# Side-chain changes in a minibinder against CsoR

The target was CsoR, a copper-sensing transcriptional repressor from Bacillota. Its site was a mostly helical surface, with a hydrophobic strip bordered by charged side chains.

Target sequence: MHEERQNIINRLNRIEGQIKGIRKMIEEENSCAEVMMQIAAVKAAVNRVGTVMFETHFRDCLEKAIAEGEDLDFVDDVMKMLSKYIS

Starting binder: GRRERREFIDAIFSQLFRLMFPVARALRAGRGFDATLAELNRAIREAARLARTSPFGYYYRIELRILRKIKRFFRRKVREIRRRRAREAA

Structure prediction before any mutation:
């Protein structure tokens, strides 16, 4: 749990650096193609953060349901969350 | 025990997770409903079979209940999309 949270934070820190790099490239008038390649990389990295967070949350809910015999009402909430996340 | 529970969670998590994304994508795209429903029904039939026949039947019954909830969610959302489209076409 701590390790999973820290991994997500580390990914976000890397993304922050990438975004700062994109801003610098625009300030230095790098070509549109170069900038768009970096934007695509940031987009992919952000999507991966979302996927990791979703996986972690769903797994935790599943483990609790199995271990504690809890109902499965979380499934609707998880599907709602995923439906809003997918673009 | 604890090891068996973890192994089962890992196995069904991967299968469930792989089904949840296509369901969400079909709903967002507003298409592919028949193929998505067929895949959900296939997974439900397999989980039901394993719930009856596997020494891990308890865990497959839990998977089956989750799959049925995903299917109900999917069908509800499809009805909402179809209703909205019917209003817009009128």
């Amino acid at each position: 749990m701590h390790e999973e949270r820290q991994n997500i934070i580390n990914r976000l820190n890397r993304i922050e650096g990438q975004i700062k790099g994109i801003r610098k490239m625009i300030e230095e008038e790098n070509s549109c193609a170069e900038v768009m390649m970096q934007i695509a990389a940031v987009k992919a990295a952000v999507n991966r953060v979302g996927t990791v967070m979703f996986e972690t949350h769903f797994r935790d809910c599943l483990e609790k349901a199995i271990a504690e015999g809890e109902d499965l009402d979380f499934v609707d909430d998880v599907m709602k969350m995923l439906s809003k996340y997918i673009s | 025990g604890r090891r068996e529970r973890r192994e089962f969670i890992d196995a069904i998590f991967s299968q469930l997770f792989r089904l949840m994304f296509p369901v969400a994508r079909a709903l967002r795209a507003g298409r592919g409903f028949d193929a998505t429903l067929a895949e959900l029904n296939r997974a439900i039939r397999e989980a039901a079979r394993l719930a009856r026949t596997s020494p891990f039947g308890y865990y497959y019954r839990i998977e089956l209940r989750i799959l049925r909830k995903i299917k109900r969610f999917f069908r509800r959302k499809v009805r909402e999309i179809r209703r909205r489209r019917a209003r817009e076409a009128a």

The 90-residue binder met this surface with helices 1 and 3 and served as the first lead. All structures were modelled, and all binding outcomes were predicted from them rather than measured.

## Round 1: I9Q+F21P+V23K+R25M

Carrying I9Q+F21P+V23K+R25M, the modelled complex appeared far less stable than the start. Binder Ile9, Phe21 and Val23 had covered hydrophobic target residues including Ile66, Phe54 and Met79, respectively. The variant could not be placed reliably, though polar replacements and a mid-helix proline were plausible liabilities.

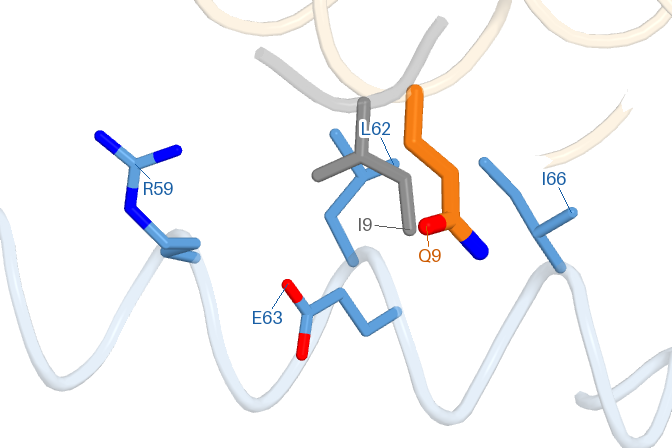
I9Q, with the old side chain gray, the new one orange, and target Arg59, Leu62, Glu63 and Ile66 blue. In every panel, a dashed line is a polar contact in that particular model; the description keeps to bonds found in a majority of the models.

## Round 2: F13D

For F13D, predicted binding was down. Binder Phe13 had lain across target Glu55, Phe58 and Arg59. Aspartate formed a salt bridge with Arg59, but losing Phe58 and bringing negative charge near Glu55 probably outweighed it.

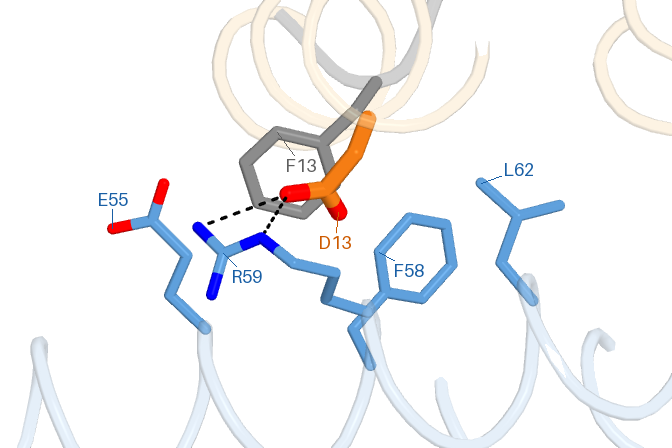
F13D beside target Glu55, Phe58 and Arg59.

## Round 3: R28S+R65F

When R28S+R65F was introduced, the complex was predicted to be weaker. Binder Arg28 had hydrogen-bonded to the backbone of target Ile86, while binder Arg65 rested against target Leu72. Without a dependable model of the variant, the cause stayed open.

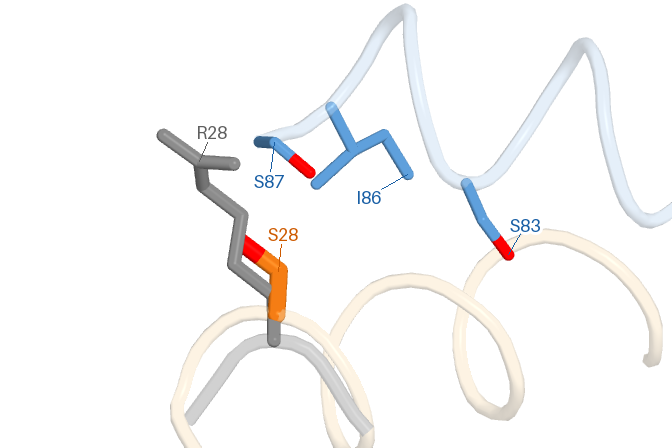
R28S near target Ile86 and Ser87.

## Round 4: F13D+R28Y+K69I+R76H

Computed against the current lead, F13D+R28Y+K69I+R76H was strongly negative for binding. It repeated the unfavorable aspartate and removed binder Lys69 and Arg76, the salt-bridge partners of target Asp73 and Asp76. The new geometry was too uncertain to interpret.

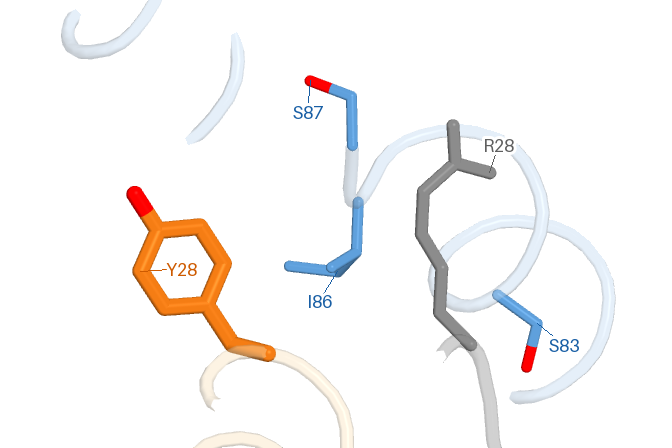
R28Y, laid onto the earlier design's pose, near target Ile86 and Ser87.

## Round 5: M20A+F21L

With M20A+F21L, the modelled complex looked less stable. Binder Met20 had reached target Phe54, Phe58, Val78 and Met79, of which alanine kept only Met79. Binder Leu21 also lost target Phe54, suggesting that the smaller pair left this hydrophobic patch underfilled.

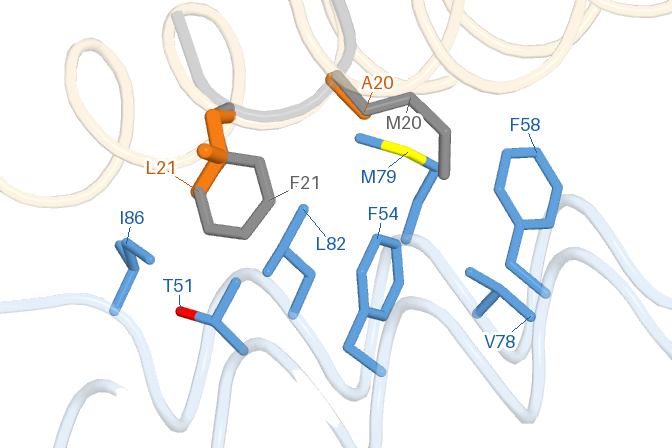
M20A+F21L facing target Phe54, Phe58, Met79 and Leu82.

## Round 6: F13R+F21Y

The prediction for F13R+F21Y was reduced binding. Both binder phenylalanines had touched the target's aromatic patch at Phe54 and Phe58. A charge or hydroxyl might be costly to bury there, but no trustworthy pose emerged to show it.

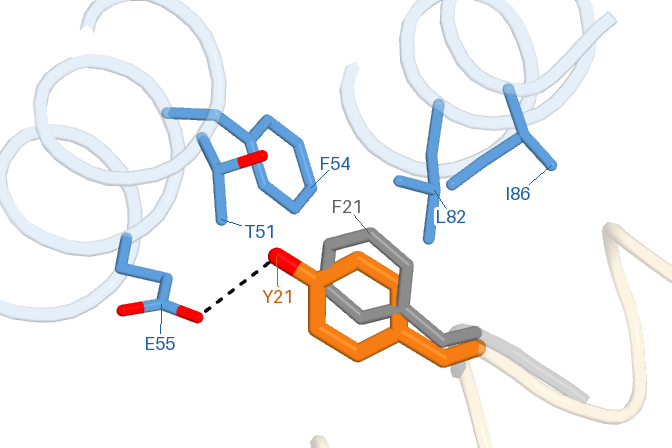
F21Y near target Phe54, Leu82 and Ile86.

## Round 7: R5E+F8V+F17Y+F21L

Introducing R5E+F8V+F17Y+F21L weakened the predicted complex. Binder Tyr17 added a hydrogen bond to target Glu55, but binder positions 5 and 8 let go of target Ile66, and position 21 lost target Phe54. The new bond apparently could not offset the lost packing.

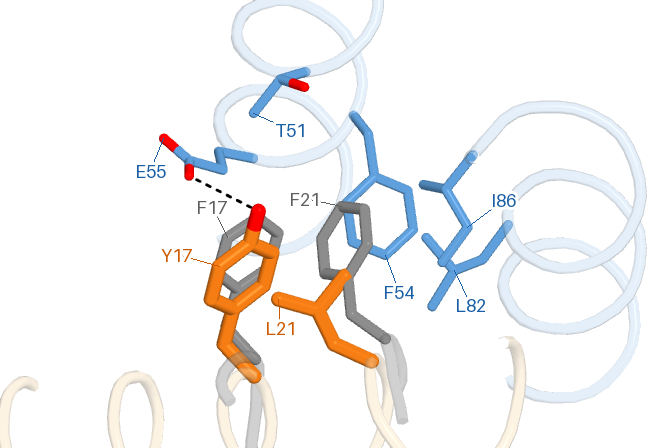
F17Y+F21L beside target Phe54, Glu55 and Leu82.

## Round 8: I66T

Compared with the current lead, I66T was computed to be negative for binding. The binder's Ile66 had sat against target Leu72 and Val75, which threonine only grazed. A smaller, more polar side chain probably suited these greasy neighbors poorly.

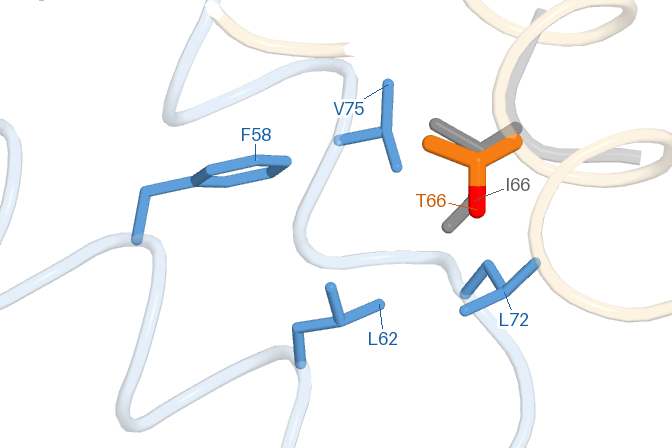
I66T among target Phe58, Leu62, Leu72 and Val75.

## Round 9: I9F

Carrying I9F, the modelled complex appeared more stable. Binder Ile9 had touched target Glu63 and Ile66; the ring kept both and extended to Arg59 and Leu62. Binder Phe13 also gained target Leu62, although binder Arg5 left target Ile66. Broader nonpolar coverage likely explained the gain, and this became the current lead.

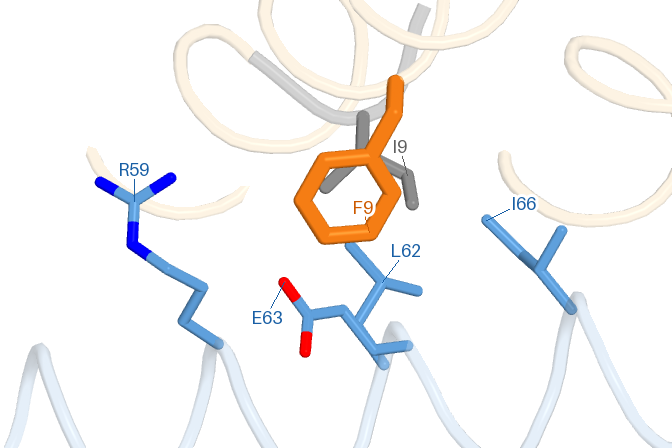
I9F against target Arg59, Leu62, Glu63 and Ile66.

## Round 10: I12M+F21L

For I12M+F21L, predicted binding fell sharply. Binder position 12 stayed at the fringe, while Leu21 kept target Leu82 but lost Phe54 and Ile86. Binder Met20 also left target Phe54, and binder Arg76 lost its bridge to target Asp76. These losses may have added up.

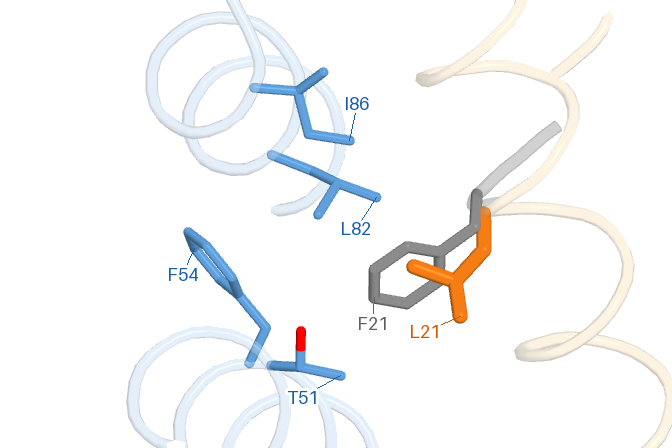
F21L near target Phe54, Leu82 and Ile86.

## Round 11: R28A+I66V

When R28A+I66V was introduced, the predicted complex was tighter. Binder Val66 held target Leu72 and Val75, as the similarly sized but polar threonine had not. Binder Ala28 only brushed target Ile86 and Ser87, where arginine had made fuller contact. The contacts did not explain the gain, but both changes were carried forward.

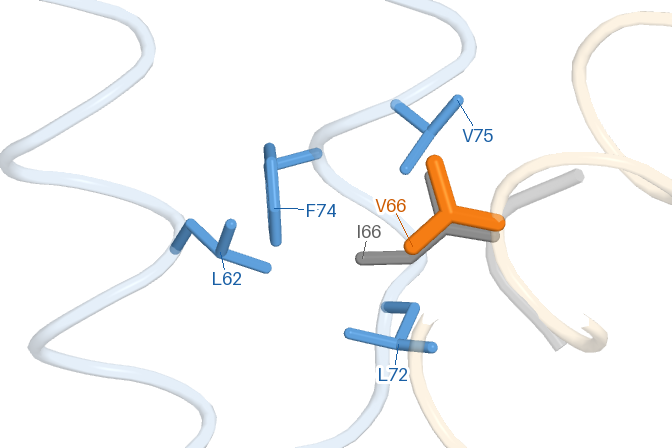
I66V beside target Leu72 and Val75.

## Round 12: F13A+F21L+P22E+Y59Q

Computed against the current lead, F13A+F21L+P22E+Y59Q was positive for binding. Binder Ala13 retained only target Arg59, and binder Leu21 only target Leu82. However, binder Arg6 gained a salt bridge to target Glu63, and binder Asp10 and Ser14 gained hydrogen bonds with target Arg59.

Binder Gln59 skimmed target Ile66, and binder Glu22 made no lasting contact. Removing the ring at 13 may have made room for the polar network, and replacing proline may have steadied helix 1, but neither was tested alone. All four changes entered the current lead.

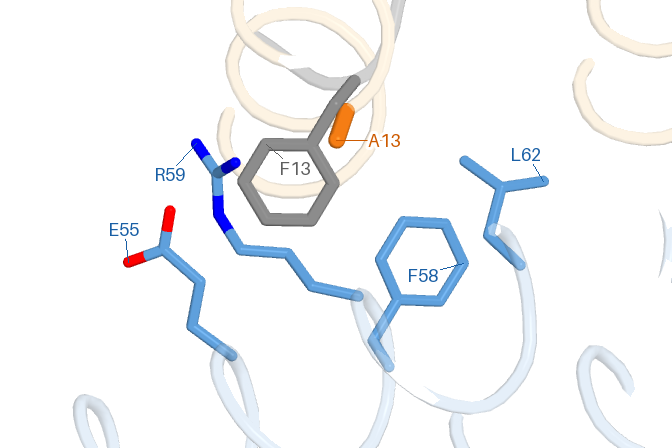
F13A facing target Glu55, Phe58, Arg59 and Leu62.

## Round 13: F8L

With F8L, the modelled complex appeared about as stable as the current lead. Neither side chain engaged the target consistently in this background, which fit the outcome. The change was not kept.

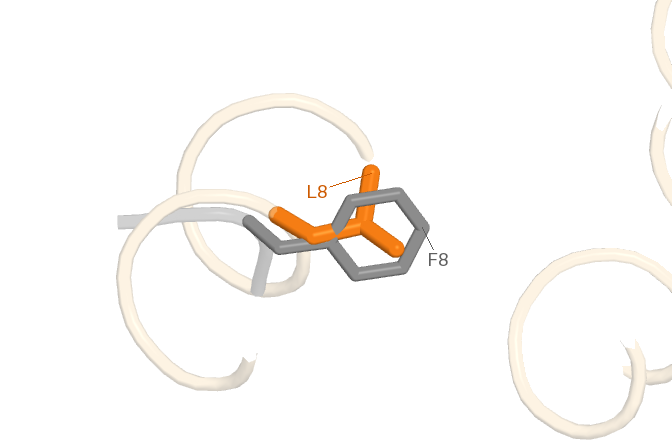
F8L, with no target residue close enough to draw.

## Round 14: D10Y+A24L

The predicted call for D10Y+A24L was lower binding. Binder Tyr10 still touched target Arg59 but lacked aspartate's salt bridge and backbone hydrogen bond. Binder Leu24 added target Met79 and Ser83, while binder Val23 and Ala28 lost their contacts. Lost charge pairing, crowding or both could have been responsible.

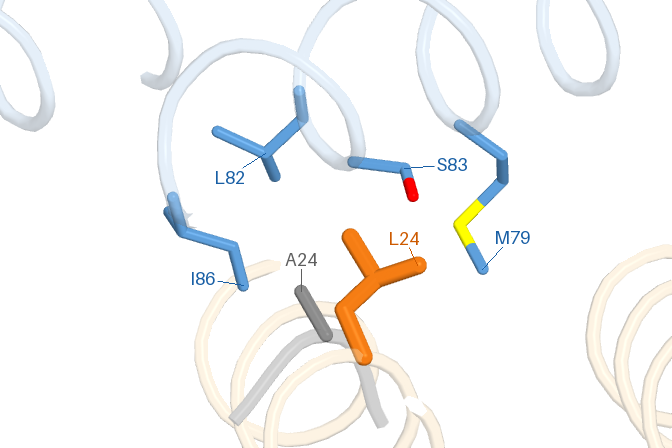
A24L among target Met79, Leu82, Ser83 and Ile86.

## Round 15: F9L+L16H+L27I+K69R

Introducing F9L+L16H+L27I+K69R gave a weaker predicted complex. Binder Leu9 kept only target Ile66, the hydrogen bonds to target Arg59 disappeared, and binder His16 set a polar ring against target Phe58. Binder positions 27 and 69 kept their partners, making the first two changes likelier causes.

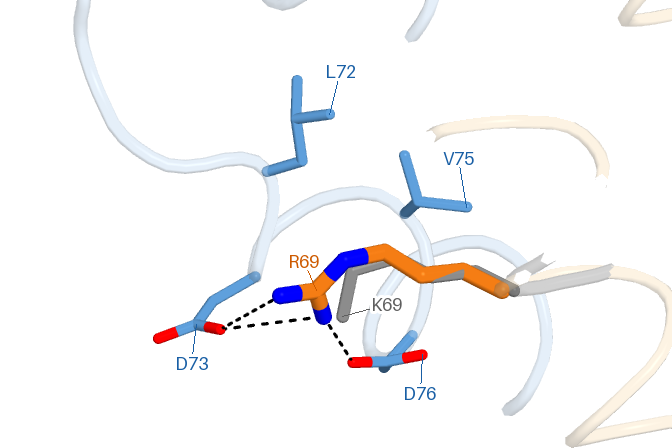
K69R beside target Leu72, Asp73, Val75 and Asp76.

## Round 16: S14T+A24V+K69R+R75K

Against the current lead, computed binding for S14T+A24V+K69R+R75K was essentially flat. Binder Thr14 preserved the hydrogen bond to target Arg59, and binder Arg69 the bridges to target Asp73 and Asp76. Binder Val24 added target Ser83, while position 75 stayed off the interface. Similar chemistry seemed to serve equally well, and the lead stood.

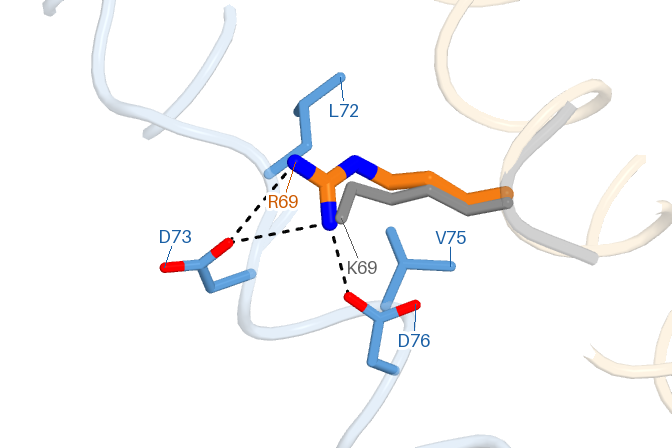
K69R near target Asp73 and Asp76.

## Round 17: L16G+F73M

Carrying L16G+F73M, the modelled complex appeared far less stable. Binder Gly16 nearly abandoned target Phe58, and glycine may also have loosened the helix. Binder Met73 kept target Met79 but exchanged Lys80 and Ser83 for Asp76. The two effects could not be separated.

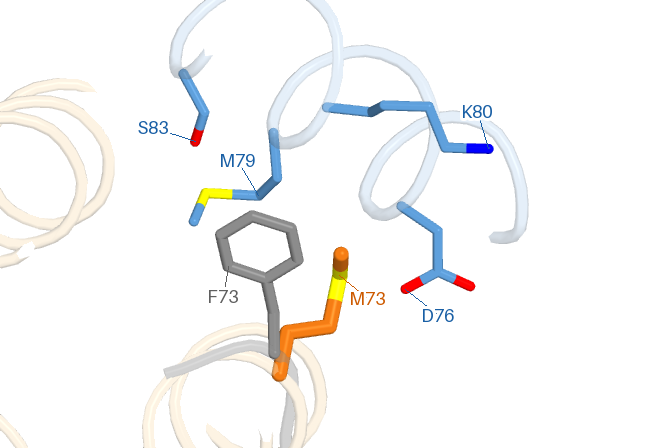
F73M against target Asp76, Met79, Lys80 and Ser83.

## Round 18: R25Q

For R25Q, predicted binding was about level. Arginine and glutamine alike only grazed target Ile86, suggesting a peripheral position, although some contacts slipped elsewhere. The current lead was retained.

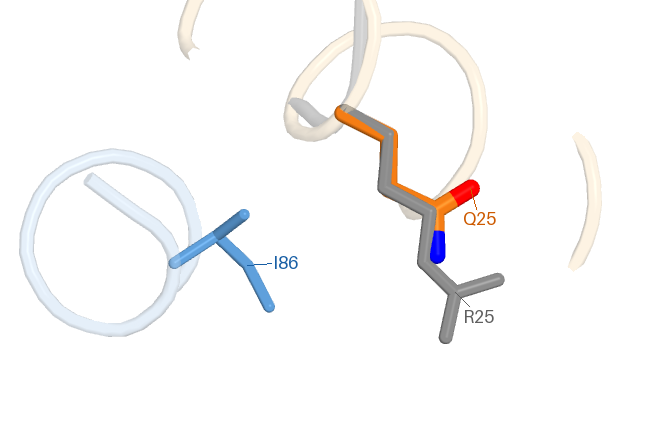
R25Q near target Ile86.

## Round 19: I62L+F73Q

When I62L+F73Q was introduced, the complex was predicted to be weaker. Binder Leu62 added contact with the target's Leu62, but binder Gln73 kept only target Met79, losing Lys80 and Ser83. As in round 17, giving up the broad aromatic face may have been costly.

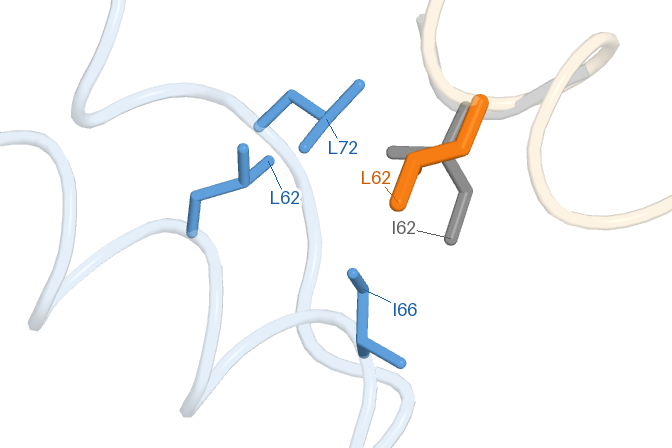
I62L among target Leu62, Ile66 and Leu72.

## I9F+F13A+F21L+P22E+R28A+Y59Q+I66V

The best design combined rounds 9, 11 and 12. It was predicted to bind far better than the start, with a confidently modelled interface.

Final binder: GRRERREFFDAIASQLFRLMLEVARALAAGRGFDATLAELNRAIREAARLARTSPFGYQYRIELRVLRKIKRFFRRKVREIRRRRAREAA

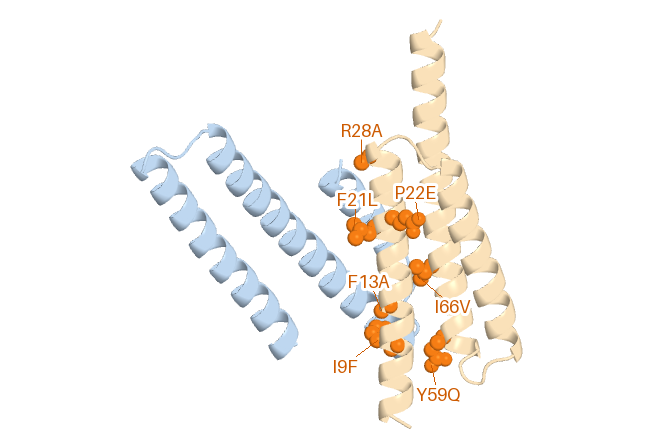
The final complex, with the target pale blue, the binder pale orange and side chains that differ from the start as orange spheres.

## What this target wants from a binder

The predictions favored nonpolar coverage along the target's strip. The clearest evidence, from single changes, supported binder Phe9 beside target Leu62 and Ile66, and a hydrophobic binder residue 66 against target Leu72 and Val75. Combined changes suggested keeping binder Leu16, Phe17 and Met20 around target Phe58, and binder Phe73 over target Met79.

At the edges, the favored designs matched charges: binder Asp10, with a hydroxyl at 14, met target Arg59; binder Arg6 met target Glu63; and lysine or arginine at binder 69 met target Asp73 and Asp76. Bulk was not needed everywhere, since binder Ala13, Leu21 and Ala28 all appeared in the best design, although Leu21 also featured in several losing combinations.

The predictions argued against aspartate at binder 13 and threonine at 66 and, less directly, against proline or glycine in the contacting face of helix 1 and against trimming positions 9, 20 or 73.